# Changing a minibinder against the toxin RelE

The target is the addiction module toxin RelE from Chloroflexota.

Target sequence: MHVIARPTIISYIQQYPETKQQLLAWLTEAEHARWTCPQDITNRYRSADFPTDHHVIFDIKGTKYRLVVRIRYADLSSQGTIFIRWFGPHKEYDLLNVENL

Starting binder: NPRIRELRRQIRRVKHKLEAVALHDDDVEAGFNRLIEKAGGEERARLQREQQASLQRIWAHAIRLMDEGDELDRQLRQAEAEAAALSQ

The two are predicted to dock like this:
């Protein structure tokens, strides 16, 4: 997948240092992945959530943190695209309107 | 169905544009990082502000393309449903 707004991962790690290993592992995995549908994601990230057809939520550090992305899935003609939209504690995620991200 | 075929063509075009935007995002970030590494003081701070401004314009473009793609997906689903209804 092509990942847009990758520099925000560094900012999130600075804000939440305990997430560094798992956020960097997620970024490496996403950059090398070719996700064509939600099942391709849940094969690797079982707890991933799909609140809309165009958003994916990843759990980081168990259920302590959530990563919100927008996605255009890969197909035969494209590698697909992920746009990093938000990262933070689960309690702050509960206050979001994900559809606006 | 000509409408379905056209919508699929437009969706493919949005996907290719998003790939180009993602590559541009990477290139702009990396280009500024090389300049920032060699700079200090006020020049470094200026370059960091310029990098952020440039990336935010690219991210705004990416948001518009994703919104366009999402709307085309909605229109495609509707056109497919209409075509399926007519085959009854």
């Amino acid at each position: 997948m092509h990942v847009i707004a990758r520099p925000t991962i560094i900012s999130y790690i600075q804000q939440y240092p305990e997430t560094k290993q798992q956020l960097l592992a997620w970024l490496t995995e996403a950059e090398h992945a070719r996700w064509t549908c939600p099942q391709d994601i849940t094969n690797r990230y079982r707890s991933a959530d799909f609140p809309t057809d165009h958003h994916v939520i990843f759990d980081i550090k168990g259920t302590k943190y959530r990563l919100v992305v927008r996605i255009r899935y890969a197909d035969l003609s494209s590698q697909g695209t992920i746009f990093i939209r938000w990262f933070g504690p689960h309690k702050e995620y509960d206050l979001l309107n994900v559809e606006n991200l | 169905n000509p409408r379905i075929r056209e919508l699929r063509r437009q969706i493919r075009r949005v996907k290719h544009k998003l790939e180009a935007v993602a590559l541009h995002d990477d290139d702009v970030e990396a280009g500024f990082n090389r300049l920032i590494e060699k700079a200090g003081g006020e020049e470094r701070a200026r370059l960091q502000r310029e990098q952020q401004a440039s990336l935010q314009r690219i991210w705004a473009h990416a948001i518009r393309l994703m919104d366009e793609g999402d709307e085309l997906d909605r229109q495609l689903r509707q056109a497919e449903a209409e075509a399926a209804a007519l085959s009854q």

All structures here are computer predictions, and each outcome comes from scoring the modelled interface, with nothing measured.

## Asp73Tyr

This mutant scores below the starting design, which remains the incumbent. Asp73, on the binder's second helix, rests against target His54 and forms a salt bridge with target Arg72. Tyrosine keeps the histidine contact but has no charge to offer the arginine, which probably explains the drop.

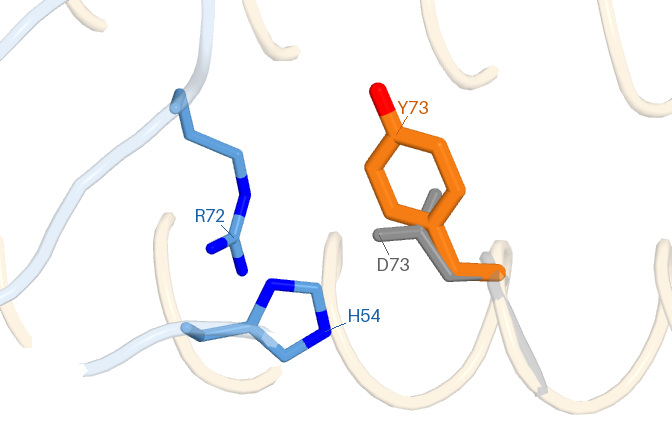
Asp73Tyr beside target His54 and Arg72, with the old side chain in gray, the new one in orange and target residues in blue. Only one of the repeated predictions is pictured each time, with dashes for its possible hydrogen bonds; some don't hold up in repeat predictions, and the text doesn't count them.

## Arg77Lys

Arg77Lys scores about level with the incumbent and is not kept. Either side chain forms a salt bridge from the second helix to target Asp53, so the two positive groups look interchangeable. Binder Leu18 loses contact with target Arg72, at no apparent net cost.

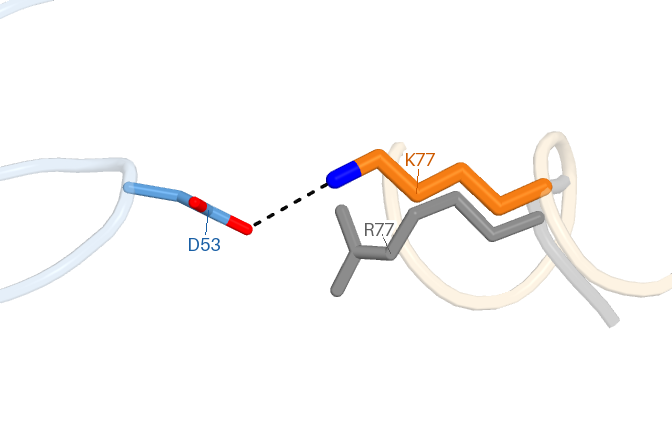
Arg77Lys next to target Asp53.

## Ala62Phe + Gly69Ala

The score hardly moves with these second-helix changes, so the incumbent stays. Phe62 keeps alanine's contacts with target Ile4 and Phe83 and also reaches Thr81. Ala69 leans on target Arg72, but the backbone hydrogen bond that glycine makes there is gone. Several first-helix contacts also disappear while others form, so gains and losses may cancel.

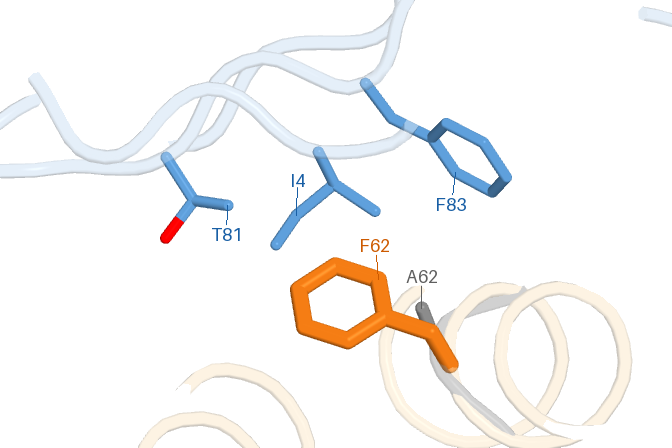
Ala62Phe with target Ile4, Thr81 and Phe83.

## Leu18Ser + Glu19Thr

This pair underperforms badly in silico and is dropped. On the incumbent's first helix, Leu18 lies against target Arg72 and Thr81, while Glu19 meets target His2 and Ser78 and hydrogen-bonds to the Gln79 backbone. Neither replacement holds a lasting contact, and binder Asp25 loses its hydrogen bond to the backbone of target Ala5. Small polar side chains seem too short here, and new contacts elsewhere with target His2 do not compensate.

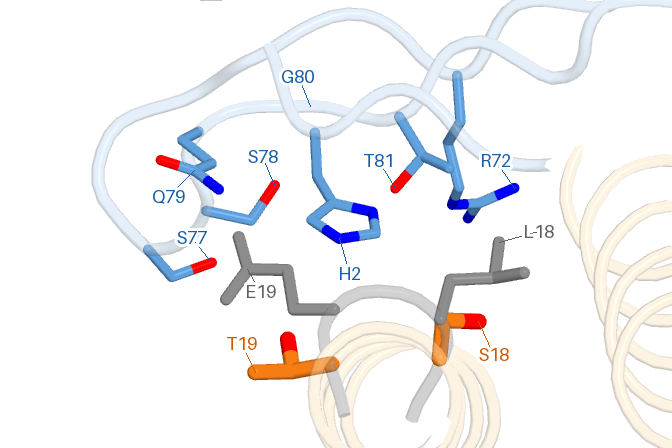
Leu18Ser + Glu19Thr facing target His2, Arg72, Ser78, Gln79 and Thr81.

## Lys15Tyr + Met66Ser

The mutant is far inferior by the score and is discarded. In the incumbent, first-helix Lys15 pairs with target Asp75, and second-helix Met66 sits among target Arg70, Arg72, Thr81 and Phe83. The mutant cannot be placed reliably on the target, so its contacts are unknown. Losing the charge pair, the nonpolar bulk or both could be responsible.

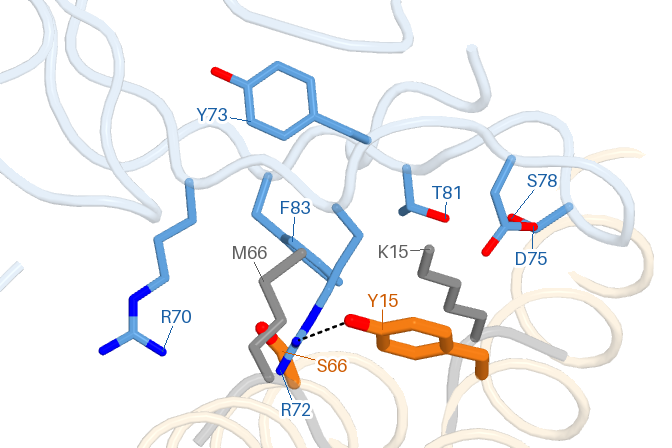
Lys15Tyr + Met66Ser with target Arg70, Arg72, Asp75, Ser78, Thr81 and Phe83.

## Leu23Met + Asp25Leu + Leu55Ile

These changes score far below the incumbent and are not kept. Beforehand, binder Leu23 has no consistent partner, Asp25 hydrogen-bonds to the backbone of target Ala5, and second-helix Leu55 touches target Pro7. The prediction gives no trustworthy arrangement for the mutant. Leucine's side chain cannot form a hydrogen bond, making Asp25Leu a reasonable suspect, though it is not tested alone.

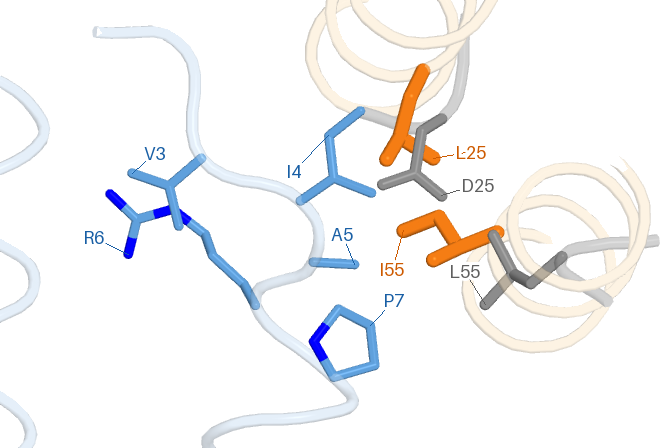
Asp25Leu + Leu55Ile along the target stretch from Val3 to Pro7.

## Met66Phe

Met66Phe outperforms the starting design in silico and becomes the incumbent. Phenylalanine retains methionine's contacts with target Arg70, Arg72, Thr81 and Phe83, and adds Ile71. A broad, rigid ring plausibly covers these strand residues better than a flexible chain, since both arginine and phenylalanine make good neighbours for an aromatic face. As the only change, it earns the credit.

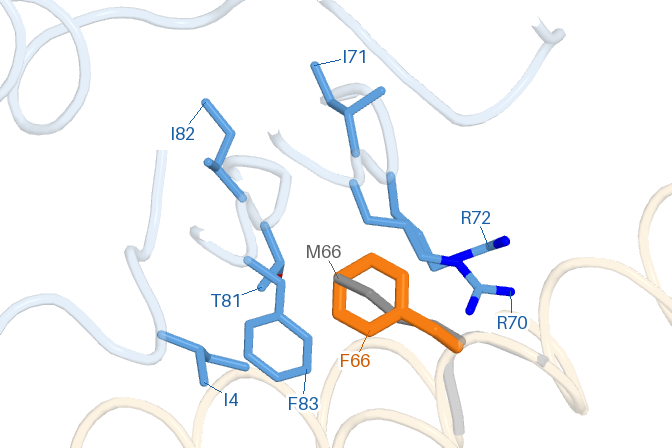
Met66Phe among target Arg70, Ile71, Arg72, Thr81 and Phe83.

## Phe66Ile

Isoleucine at the same position scores far below the incumbent, so Phe66 stays. Ile66 still reaches target Arg72 and Phe83 but loses Arg70, Ile71 and Thr81. Being hydrophobic is apparently not enough: a shorter, beta-branched side chain seems unable to span the patch.

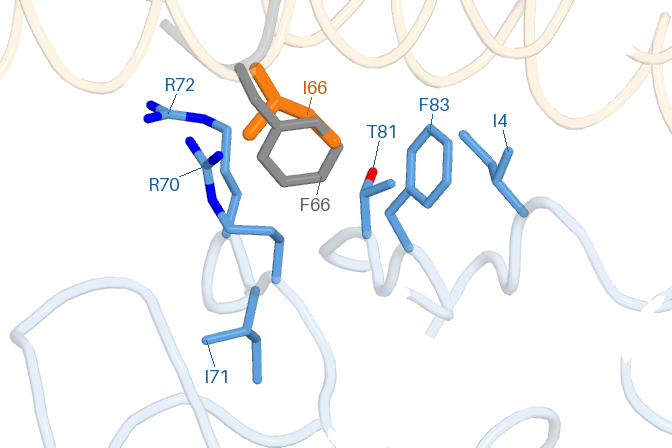
Phe66Ile with target Arg70, Ile71, Arg72, Thr81 and Phe83.

## Ile63Gln + Asp73Glu

By the score this is roughly a tie, and neither change is adopted. On the second helix, Ile63 contacts target Phe83 and Arg85. Glutamine keeps the former and trades the latter for hydrogen bonds to target Arg70 and the Leu101 backbone. Glu73 preserves the salt bridge with target Arg72 and also lies against it. The new hydrogen bonds may do little more than replace bonds to water.

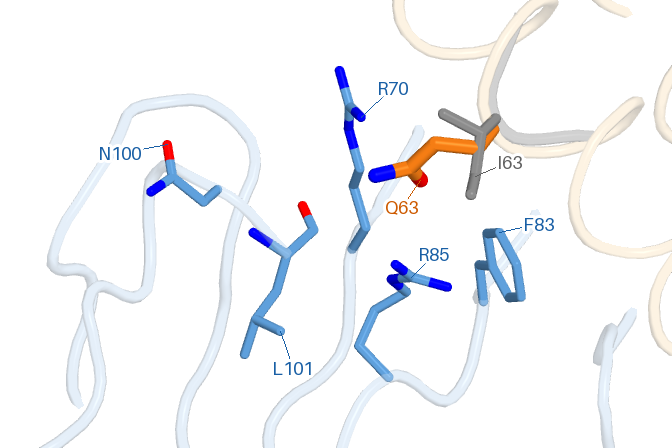
Ile63Gln near target Arg70, Phe83, Arg85 and Leu101.

## Glu19Pro + Ala62Val + Asp67Asn

This mutant falls far below the incumbent in score and is set aside. Originally, Glu19 touches target His2, Ala62 sits against target Ile4 and Phe83, and Asp67 pairs with target Arg70. No dependable complex emerges afterwards. Proline could distort the first helix, valine could fit awkwardly, and asparagine removes a charge, but these effects cannot be separated.

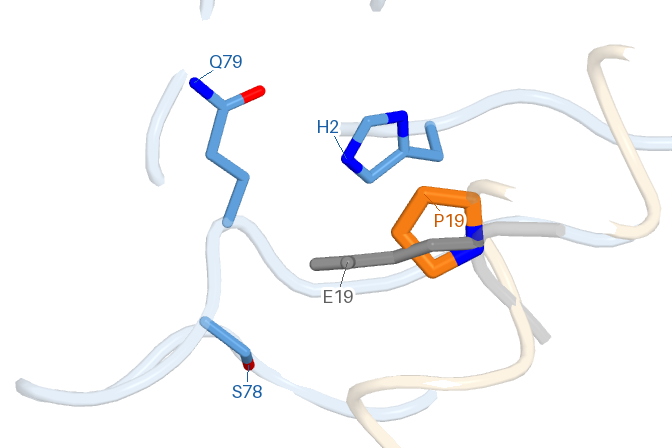
Glu19Pro, laid onto the earlier design's pose, with target His2, Ser78 and Gln79.

## Lys15Val + Val21Leu + Phe66Tyr

The incumbent is far superior to this mutant by the score and stays in place. The mutant's position on the target is uncertain, leaving only the old contacts as clues. Valine cannot replace the salt bridge from Lys15 to target Asp75, and leucine enlarges first-helix Val21, which only grazes target Ile4. Tyr66 keeps the ring but adds a hydroxyl that might be costly to bury. Any of these may contribute.

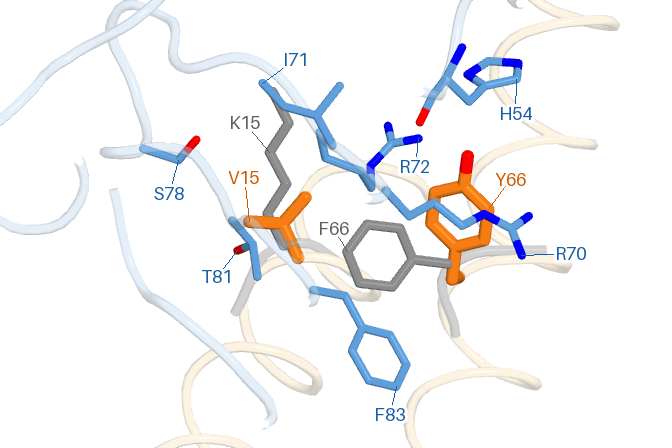
Lys15Val + Phe66Tyr, overlaid on the earlier design's pose, with target His54, Arg70, Arg72, Ser78 and Phe83.

## Ile11Tyr + Asp70His

The pair underperforms in silico and is not kept. On the first helix, Tyr11 settles against target Arg72, which isoleucine only brushes. On the second, His70 stays beside target His54 but gives up aspartate's hydrogen bond to it and the salt bridges with target Arg70 and Arg72. Binder Gly69 and Asp73 also lose their polar links to Arg72. A likely cost is that these target arginines have less negative charge to pair with.

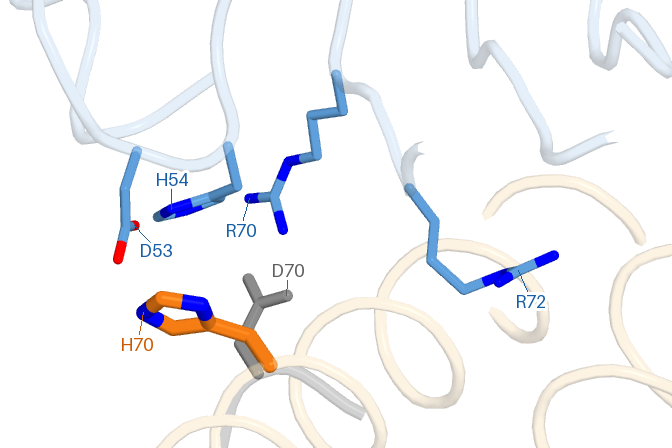
Asp70His beside target Asp53, His54, Arg70 and Arg72.

## Trp59Phe + Asp73Gln

Scoring far below the incumbent, this mutant is rejected. Second-helix Trp59 spans target Ala5, Thr8 and Phe83, while Asp73 pairs with target Arg72. The mutant's modelled placement is too doubtful to read contacts from. The smaller ring may cover too little surface, and neutral glutamine cannot form the salt bridge.

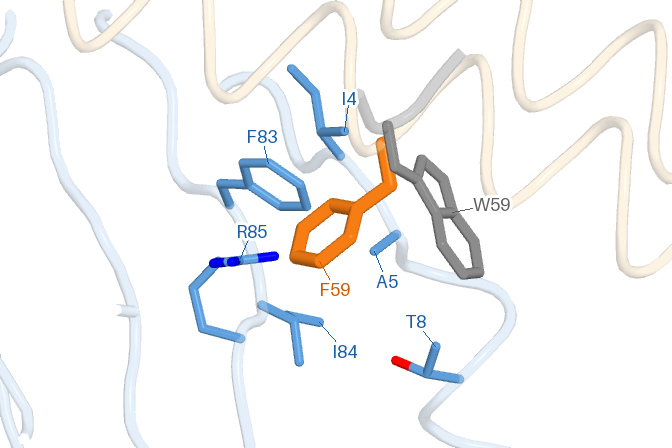
Trp59Phe, placed on the earlier design's pose, with target Ile4, Ala5, Thr8 and Phe83.

## Glu29Asp + Ile63Thr

This mutant scores above the incumbent, and both changes join Phe66. First-helix Asp29 touches target Pro7 just as glutamate does. Thr63 only skims target Arg70, Phe83 and Arg85, whereas isoleucine sits firmly against the latter two. The contacts do not explain the gain.

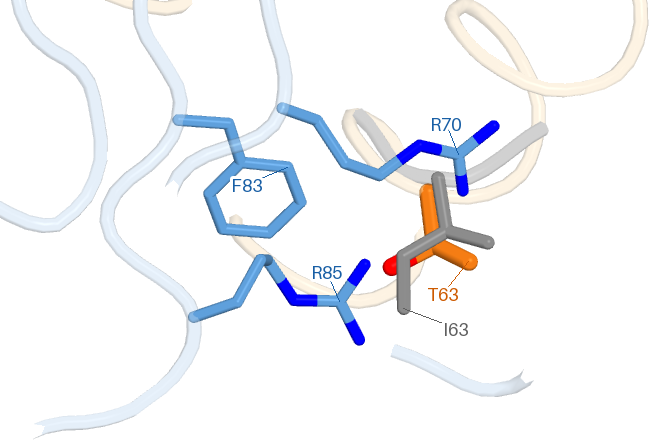
Ile63Thr near target Arg70, Phe83 and Arg85.

## Asp25Glu + His61Arg + Asp70Glu

Together these are superior by the score, and the mutant becomes the incumbent. Glu25 keeps the hydrogen bond to the backbone of target Ala5, and its longer chain now lies along target Ile4 and Pro7. Binder position 61, on the second helix, has no regular partner before or after. Glu70 still touches target His54 and pairs with Arg70, but loses the His54 hydrogen bond and the Arg72 salt bridge. The added packing of Glu25 is a plausible source of the gain, though no mutant isolates it.

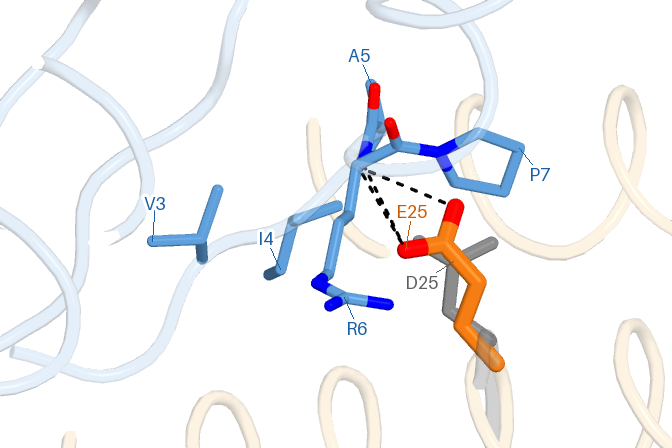
Asp25Glu along target Val3, Ile4, Ala5, Arg6 and Pro7.

## Lys15Tyr + Leu55Phe + Glu70Arg

This combination underperforms by a wide margin in silico and is dropped. It removes the lysine that pairs with target Asp75, enlarges the side chain against target Pro7, and reverses the charge facing target Arg70. Repulsion between arginines is one possible cause, but without a reliable model of the complex it remains a guess.

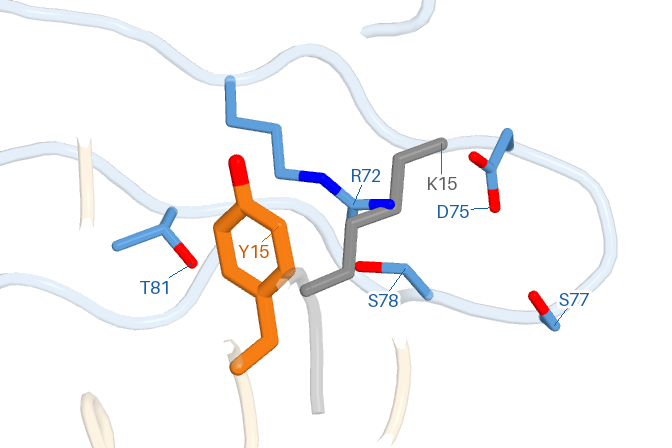
Lys15Tyr with target Arg72, Asp75, Ser77 and Ser78.

## Leu18Ile + Asp67Glu

The score is essentially unchanged, and the incumbent stands. Ile18 keeps leucine's contacts with target Arg72 and Thr81. Glu67 has only a marginal contact with target Arg70 in place of aspartate's salt bridge, while binder Arg77 regains its bridge to target Asp53. These shifts may offset each other.

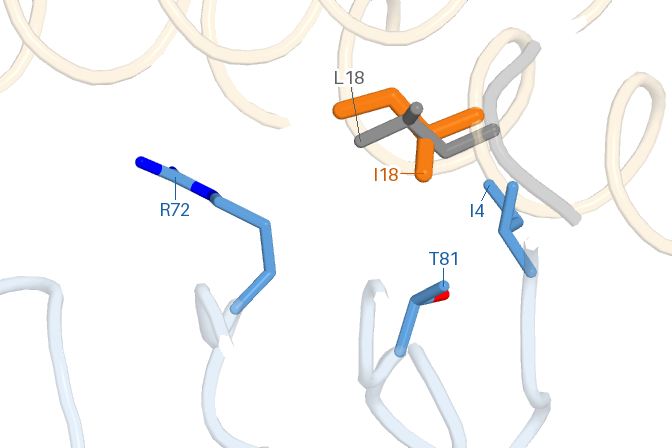
Leu18Ile beside target Ile4, Arg72 and Thr81.

## The resulting design and what the predictions favor

The best design carries Asp25Glu + Glu29Asp + His61Arg + Ile63Thr + Met66Phe + Asp70Glu. It scores far above the start, and its interface is predicted with confidence.

Final binder: NPRIRELRRQIRRVKHKLEAVALHEDDVDAGFNRLIEKAGGEERARLQREQQASLQRIWARATRLFDEGEELDRQLRQAEAEAAALSQ

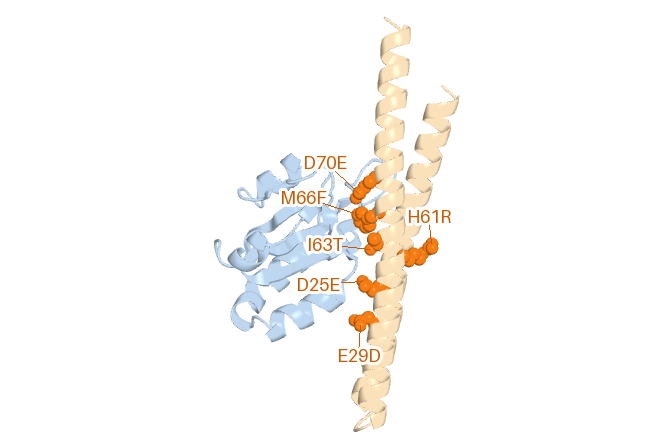
The whole final complex, with the target in pale blue, the binder in pale orange and side chains that differ from the start as orange spheres.

The predictions favor broad nonpolar coverage of the target's strands. The clearest case is binder position 66, against target Arg70 to Arg72, Thr81 and Phe83, where phenylalanine beats methionine and far outscores isoleucine. Binder Leu18, Trp59 and Ala62 extend that coverage, although their changes are tested only in combination.

Around this core, the models prefer acids at binder positions 70 and 73, facing target Arg70 and Arg72, and Lys15 opposite target Asp75. They also favor a side chain at binder position 25 that hydrogen-bonds to the backbone of target Ala5, with glutamate in the best design. Conservative swaps at binder positions 18, 67, 73 and 77 appear tolerated, and position 63 accepts polar residues.

The predictions argue against short side chains at binder position 66 and against removing the acid at 73. On weaker evidence from combined changes, they also disfavor losing the charge at 15, 25 or 70, shrinking Trp59, putting small polar residues at 18 and 19, and placing proline in the first helix.